The target is a nuclear transport factor 2 family protein from Rhizobium leguminosarum, possibly a single domain of it, and the binder is a nanobody. All structures and binding effects described here come from computation rather than measurement.

Target sequence: MQSSAAAILERWSEAERRGSALDLLEVLADQFVGVGPVGFVLSRETWVARFADGWAYESLVLDDVTFRGAGDWRIGVGTVSQEGVFQGRRTEGRFRATFVLDIGHGKVVAIQFTPIAEPPKTVKT

Starting nanobody, numbered sequentially along the chain: QVQLQESGGGLVQAGGSLRLSCAVSGITFSKLYFYWYRQAPGKQRELVAIIGRRTGPIYADSAKGRFTISRDNTKNTVYLQMDNLKPEDTAVYYCNAVRLDSNYWGQGTQVTVSS

Structure prediction before any mutation:
Amino acid sequence: MQSSAAAILERWSEAERRGSALDLLEVLADQFVGVGPVGFVLSRETWVARFADGWAYESLVLDDVTFRGAGDWRIGVGTVSQEGVFQGRRTEGRFRATFVLDIGHGKVVAIQFTPIAEPPKTVKT
Amino acid sequence: QVQLQESGGGLVQAGGSLRLSCAVSGITFSKLYFYWYRQAPGKQRELVAIIGRRTGPIYADSAKGRFTISRDNTKNTVYLQMDNLKPEDTAVYYCNAVRLDSNYWGQGTQVTVSS
């Protein structure tokens, strides 16, 4: 099975959006590593277990993704915008995301998020 | 040292029930997430169930309505109650405990369901 880099990321983002542990376990490589925006390093199973610990997306959008690399590997860089609920509290965030993709096997091998600071909003009273 | 010890497997007739246990030592139990996986001969390991620390479990389609994962923090033990067993449930069942970038595995317990 051959997958383009964009198709692999779409499978990943849909699995995340749906909170589908089964689909996520399929698209993440066995040796997957994720680094969240706070800096925690997570195995594939811990990354997936977020959905069994109270995380749920309301939205997840990937923008401006560019790819580089050759052969069976690609690095994707783009913007992830998300809204969700964690244990009853609404959260939102924008991240610069780096993805390491094994397009030969159709897998996401690594993800790292870096928070994107937003300017303070102007308050009108 | 972290240890996971599965038990409760065995031979059972179709329609029967088994309760698997996974006893955990050497690590703070309450911080862990747990998976049950199974692997039949010649097949890839497949998800059965996931249990987190606070919300309800997640089940694979093959397990929904028949299997129940639970945890007892006072006994440091995770359970898989398997009801209405079928021959296709025959497999080695593995307990997997995870936290952050760490994964811990038991040695597995055999479940065999006869027709």
């Amino acid at each position: 099975m051959q997958s383009s880099a964009a198709a692999i990321l779409e499978r990943w983002s849909e699995a995340e959006r749906r909170g589908s542990a089964l689909d996520l376990l399929e698209v993440l490589a066995d040796q997957f590593v994720g680094v969240g925006p706070v800096g925690f390093v997570l195995s594939r199973e811990t990354w997936v277990a977020r959905f069994a610990d109270g995380w749920a997306y309301e939205s997840l959008v990937l923008d401006d993704v560019t790819f580089r690399g050759a052969g069976d590997w690609r690095i994707g860089v783009g913007t992830v915008s998300q809204e969700g609920v964690f244990q009853g509290r609404r959260t939102e965030g924008r991240f610069r995301a780096t993805f390491v993709l094994d397009i030969g096997h159709g897998k996401v091998v690594a993800i790292q998020f870096t928070p994107i600071a937003e300017p303070p909003k102007t308050v009108k009273t | 040292q972290v240890q996971l010890q599965e038990s409760g497997g065995g031979l059972v007739q179709a329609g029967g029930s088994l309760r698997l246990s996974c006893a955990v030592s050497g690590i703070t139990f309450s911080k862990l997430y747990f998976y049950w996986y199974r692997q039949a001969p010649g097949k890839q390991r497949e998800l059965v169930a996931i249990i987190g620390r606070r919300t309800g479990p997640i089940y694979a389609d093959s397990a929904k309505g028949r299997f129940t994962i639970s945890r007892d923090n006072t006994k440091n033990t995770v359970y898989l109650q398997m009801d209405n067993l079928k021959p296709e449930d025959t497999a080695v069942y593995y307990c997997n405990a995870v936290r952050l970038d760490s994964n811990y595995w038991g040695q597995g317990t055999q479940v065999t369901v006869s027709s």

The site on the target comprises a strand from Phe40 to Ser43, the helix that follows through Asp53, and a neighbouring helical patch of Ala21, Leu22 and Leu25. The nanobody's CDR3 runs along the strand, while CDR1, CDR2 and the framework meet the helices. Each trial alters the baseline, the best design so far, and every substitution is in the binder.

The first trial is Gly56→Leu in CDR2, where glycine makes no steady contact with the target. It is predicted to improve binding. Leucine rests on target Ala52, and this added nonpolar contact probably outweighs the loss of binder Thr55's hydrogen bond to the Ala52 backbone. Leu56 enters the baseline.

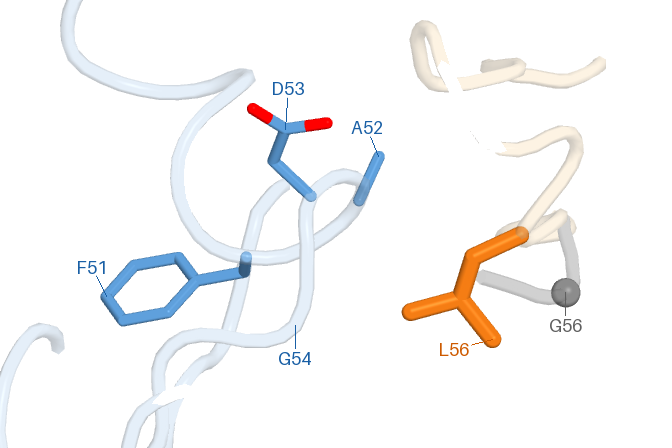
Gly56→Leu near target Ala52 and Asp53, with the old side chain in gray, the new in orange and target residues in blue. Throughout, dashed lines are the polar contacts of just the one model drawn; the text follows the consensus of the predictions, so the two can differ.

Leu100 in CDR3 lies against target Phe40, and its backbone hydrogen-bonds to target Ser43 and Thr46. Were the binder to take on Leu100→Ile, the predicted result would be a large loss of binding. No reliable pose emerges. Isoleucine branches right beside the backbone, which may crowd a segment that must closely approach the target.

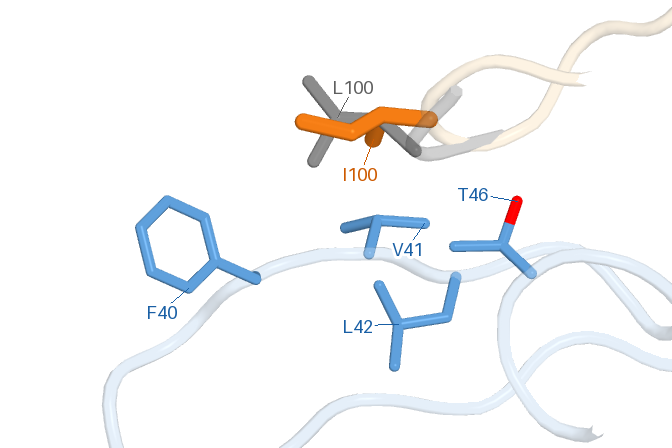
Leu100→Ile beside target Phe40, Val41, Leu42 and Thr46.

Val98→Ala shortens a CDR3 side chain that touches target Glu45 and Thr46. The variant seems, in the prediction, to bind more strongly than the baseline. Alanine keeps only the Glu45 contact, but binder Tyr37 now hydrogen-bonds to Glu45, binder Asn103 packs against it, and binder Tyr35 bonds to the backbone of target Ala49. The smaller residue may let the helix settle closer. Ala98 is carried forward.

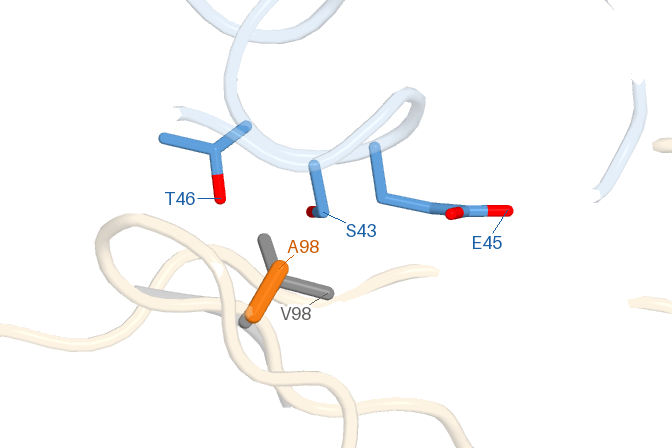
Val98→Ala with target Ser43, Glu45 and Thr46.

Ser102 in CDR3 only grazes target Ser43 and Thr46. With Ser102→Asn, computed binding holds. Asparagine is just as peripheral, which probably explains why little changes despite a few added contacts elsewhere. The baseline keeps serine.

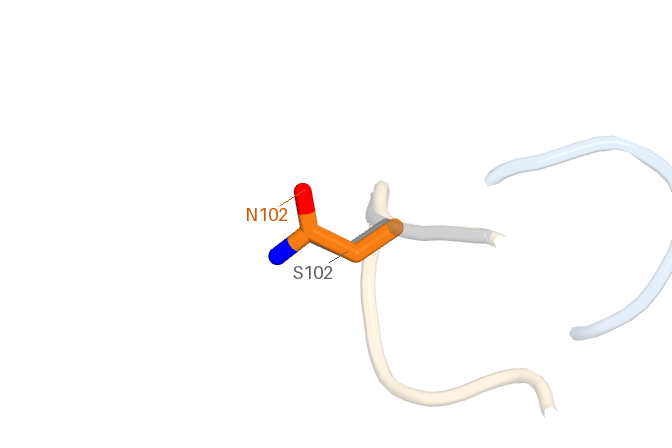
Ser102→Asn, with no target residue near enough to be drawn.

Its neighbour Asn103 hydrogen-bonds to target Ser43 and leans on target Glu45. Were Asn103→Ser introduced, the expected result would be much weaker binding. Serine hardly reaches either partner, and a new backbone bond from binder Arg99 to target Thr46 does not compensate. Polarity alone is apparently insufficient without the reach of the amide.

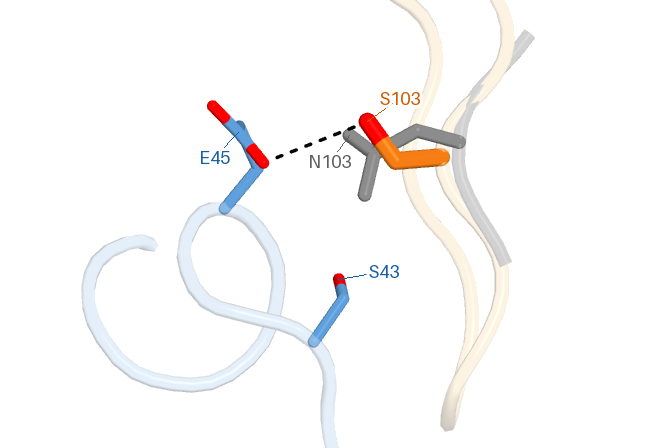
Asn103→Ser with target Ser43 and Glu45.

Asn96→Lys places a positive charge in CDR3 where asparagine brushes target Glu45. This variant is predicted to bind far less strongly than the baseline. Lysine does form a salt bridge with Glu45, but binder Tyr37 loses its bond to that glutamate, and binder Tyr35 loses contacts with target Leu25 and Ala49. The new ion pair appears to displace a better network.

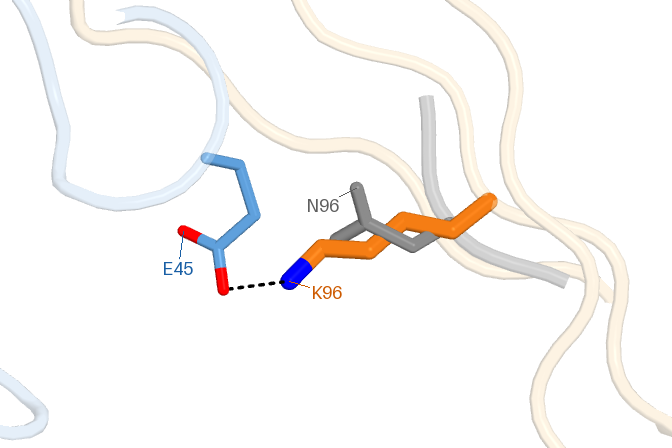
Asn96→Lys beside target Glu45.

The next trial combines Leu56→Tyr, Asn96→Lys and Leu100→Met. The old residues respectively touch target Ala52, brush Glu45, and bond through the backbone to Ser43 and Thr46. Modelled binding worsens sharply. Tyrosine spreads over target Ala52, Asp53 and Gly54, while methionine keeps the backbone bonds and touches Phe40. The same Tyr35 and Tyr37 contacts vanish as with Lys96 alone, making lysine the likely cause.

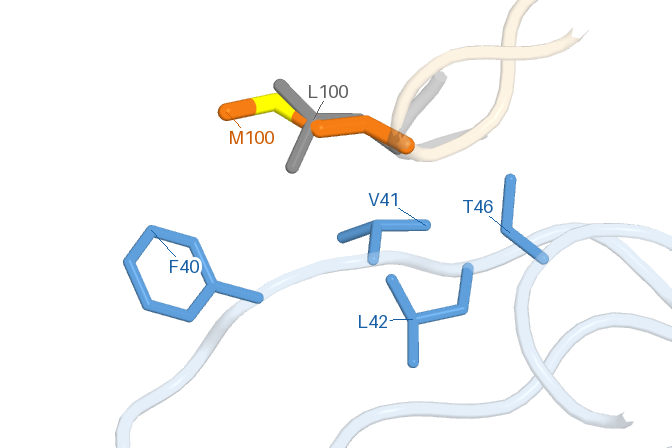
Leu100→Met with target Phe40, Val41, Leu42 and Thr46.

Tyr35→Asn in CDR1 is tried with Gly52→Arg and Tyr59→His in CDR2. Tyr35 packs against target Leu25 and Glu45 and bonds to the helix backbone, whereas Gly52 and Tyr59 merely skim target Ala52 and Leu22. Were all three adopted, a large loss of binding would be expected. The complex cannot be placed with confidence. Losing the ring or forcing arginine into glycine's space could each be responsible.

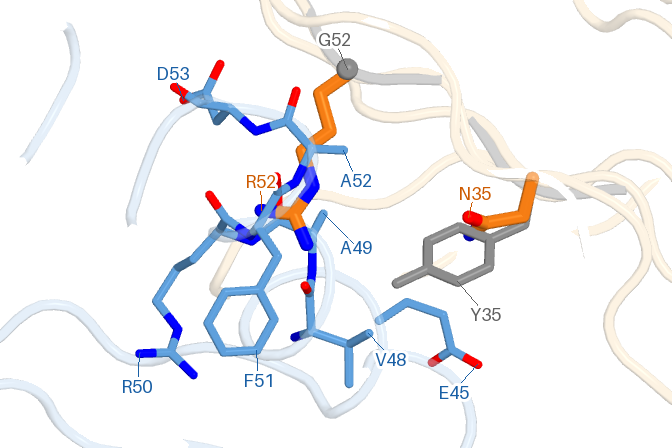
Tyr35→Asn and Gly52→Arg, laid onto the earlier pose beside target Glu45 and Val48 to Asp53.

Tyr35→Arg, Ala98→Val and Asn103→Ser together replace three residues that contact target Glu45. Computation suggests much weaker binding than the baseline's, and yields no trustworthy pose. Valine and serine are each already disfavoured at these positions, so the effect of arginine cannot be separated out.

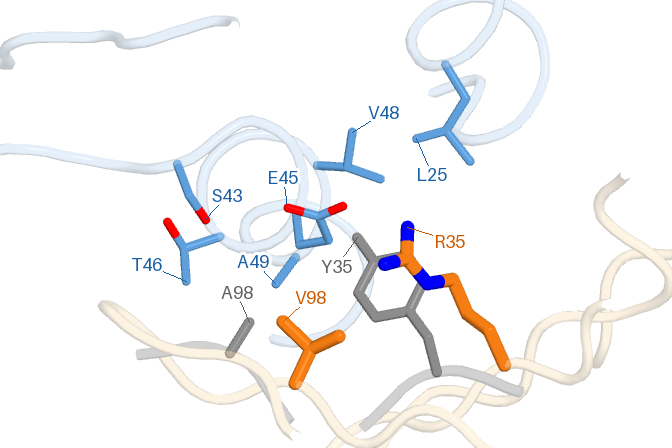
Tyr35→Arg and Ala98→Val with target Leu25, Glu45, Thr46 and Ala49.

Tyr33 in CDR1 covers target Thr46 and Ala49 and hydrogen-bonds to target Asp53. With Tyr33→Ala, predicted binding falls steeply, and no dependable pose remains. A lone methyl group probably leaves too much of the helix face uncovered.

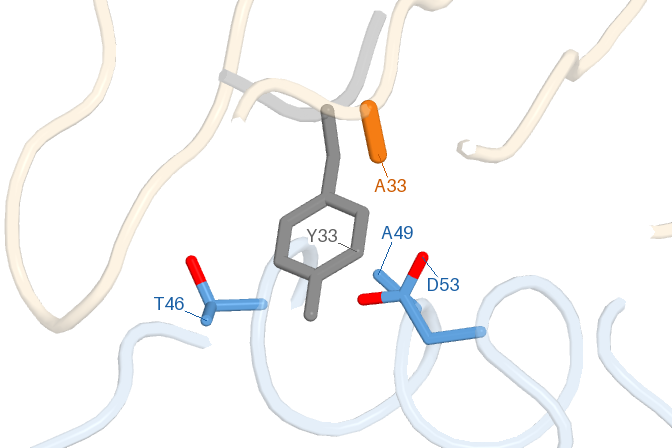
Tyr33→Ala facing target Thr46, Ala49 and Asp53.

Tyr35→Phe removes the hydroxyl that bonds to the target helix. It comes with Arg99→Leu, at a CDR3 position grazing target Thr46, and Asp101→Glu, at one that touches target Val41 and Leu42 and pairs with the Val41 backbone. Were the binder to take on this set, the computed result would be essentially no change in binding. Phenylalanine packs against target Glu45, Val48 and Ala49, leucine stays marginal, and glutamate keeps the backbone pairing. The ring at position 35 may matter more than its hydroxyl, although offsetting effects are possible. The baseline stands.

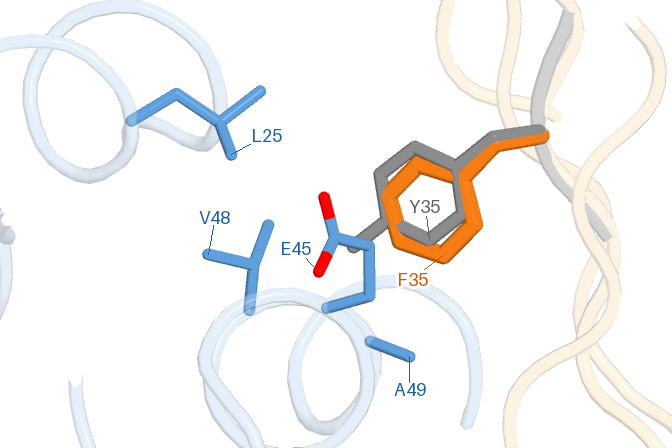
Tyr35→Phe among target Leu25, Glu45, Val48 and Ala49.

Asp101→Glu, on the target strand, is now paired with two CDR2 substitutions, Arg54→Gln and Thr55→Gly. Arg54 touches target Gln87, and Thr55 has no steady partner. The variant is predicted to bind more strongly than the baseline. Glutamine makes only slight contact and glycine no steady one, while glutamate holds target Val41 but leaves Leu42. These contacts do not explain the gain, and no single substitution can be credited. All three join the baseline.

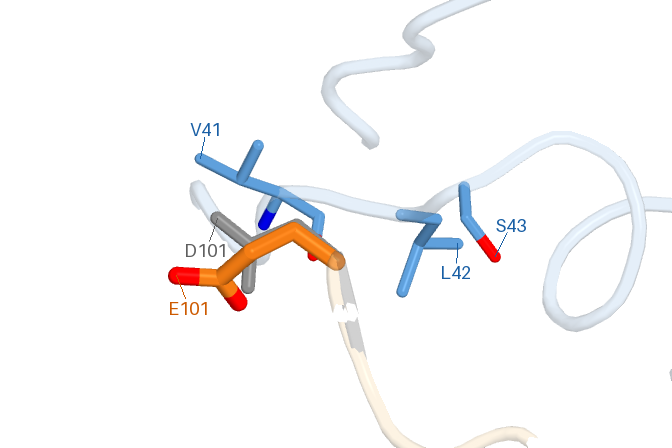
Asp101→Glu alongside target Val41, Leu42 and Ser43.

Tyr33→Val again replaces the ring that spans target Thr46, Ala49 and Asp53. Modelled binding holds. Valine touches only Ala49, so the hydrogen bond to Asp53 appears dispensable. Taken with the alanine result on an earlier baseline, this suggests that position 33 needs some nonpolar bulk, though not necessarily a ring. Tyrosine is retained.

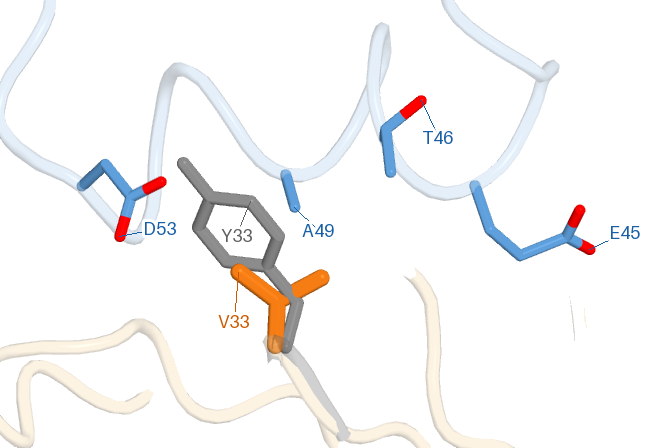
Tyr33→Val with target Glu45, Thr46, Ala49 and Asp53.

The following trial makes Ile58→Lys, Ala98→Ser and Leu100→Pro. Ile58 in CDR2 nestles against target Ala21, Phe51 and Ala52, Ala98 touches Glu45, and Leu100 lies along the strand. Were these combined, the predicted result would be a severe loss of binding. No credible pose is found. Lysine brings charge to a nonpolar patch and proline lacks the backbone NH used in hydrogen bonding, but the blame cannot be apportioned.

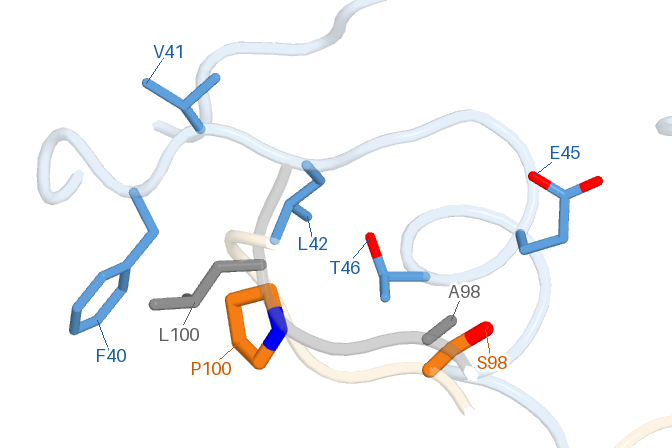
Leu100→Pro and Ala98→Ser with target Phe40 to Leu42, Glu45 and Thr46.

Ser102→Phe puts a large ring where serine skims target Ser43 and Thr46. The variant seems, by computation, to bind about as strongly as the baseline. Phenylalanine scarcely touches the target either, suggesting that this side chain points away from the interface. It is not adopted.

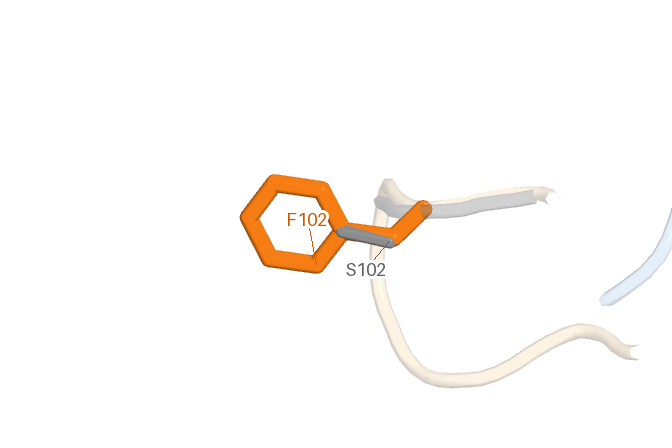
Ser102→Phe, with no target residue within drawing range.

Leu100→Met is next tested alone, replacing the leucine that contacts target Phe40, Ser43 and Thr46. Predicted binding is about the same. Methionine preserves both the packing and the backbone bonds. Like leucine and unlike isoleucine, it is unbranched next to the backbone, which is probably why it fits. Leucine stays.

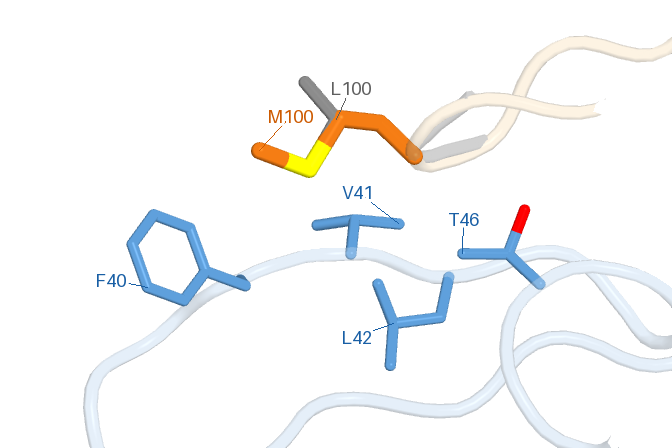
Leu100→Met against target Phe40, Val41, Leu42 and Thr46.

Binder Arg53 in CDR2 forms a salt bridge and a backbone hydrogen bond with target Asp53. Were its charge reversed by Arg53→Asp, the expected result would be a loss of binding. Two carboxylates now lie close together and presumably repel, and binder Ile58 slips off target Ala21. Arginine remains.

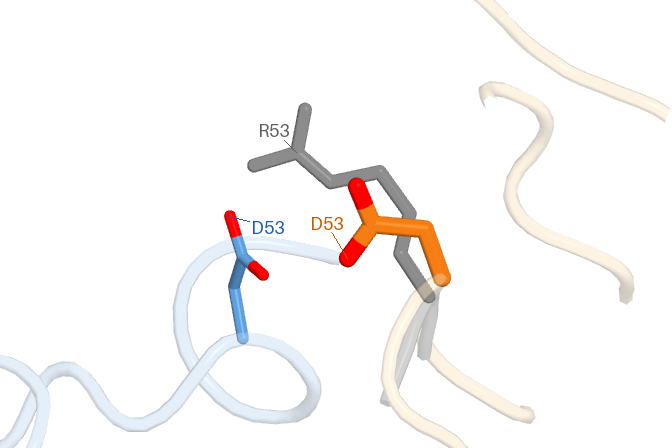
Binder Arg53→Asp opposite target Asp53.

Ile50→Phe enlarges a CDR2 residue that lightly touches target Ala21, Val48 and Ala52. It is accompanied by Ala98→Pro, next to target Glu45, and Leu100→Ile, at the Phe40 contact. The variant is predicted to bind far less strongly than the baseline. Phenylalanine packs more extensively and proline still touches Glu45, but isoleucine shifts to target Val41 and lacks leucine's backbone bonds. Binder Tyr35 and Tyr37 also lose contacts. Ile100 is damaging by itself and could account for the result, though its companions may contribute.

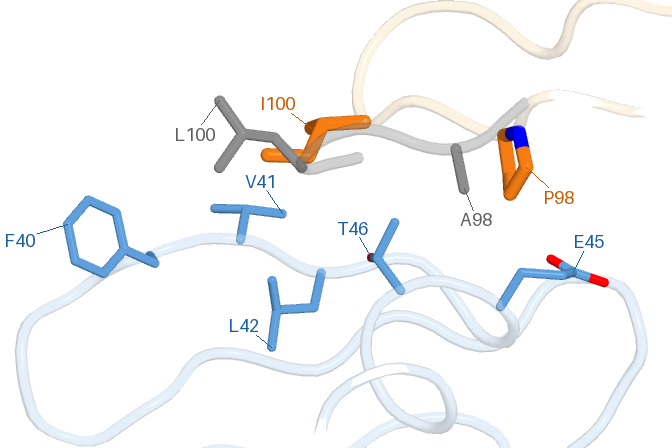
Leu100→Ile and Ala98→Pro with target Phe40 to Leu42, Glu45 and Thr46.

The best design overall carries Arg54→Gln, Thr55→Gly, Gly56→Leu, Val98→Ala and Asp101→Glu. It is predicted to bind far better than the starting nanobody, with a confidently modelled interface.

Final sequence: QVQLQESGGGLVQAGGSLRLSCAVSGITFSKLYFYWYRQAPGKQRELVAIIGRQGLPIYADSAKGRFTISRDNTKNTVYLQMDNLKPEDTAVYYCNAARLESNYWGQGTQVTVSS

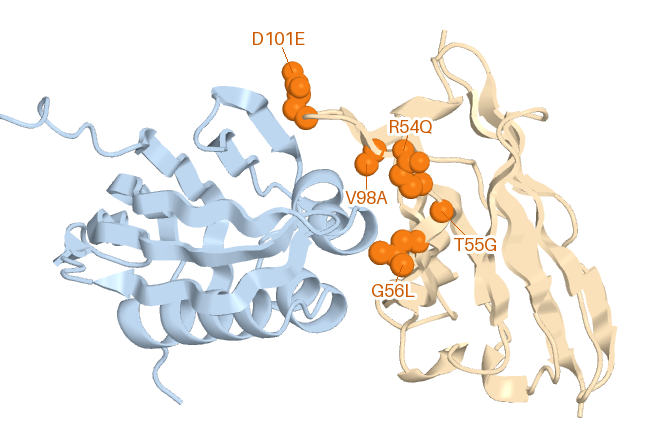
The final complex, with the target in pale blue, the binder in pale orange and the side chains that differ from the start as orange spheres.

Against this target, the predictions favor a CDR3 whose backbone pairs with the strand at target Val41 and Ser43. Binder position 100 suits leucine or methionine against target Phe40, and position 101 accepts aspartate or glutamate. Around target Glu45, they favor a small alanine at binder position 98, asparagine at 103, and the tyrosines at 35 and 37, with phenylalanine a possible alternative at 35.

On the helices, the predictions favor nonpolar cover: tyrosine or valine at binder position 33 over target Ala49, and leucine at 56 over target Ala52. Binder Leu47 and Ile58 complete that cover in the final model, and binder Arg53 supplies a positive partner for target Asp53. Position 102 is permissive. The choices to avoid are isoleucine at 100, alanine at 33, serine at 103, aspartate at 53, and lysine at 96, whose salt bridge appears to cost more than it gains.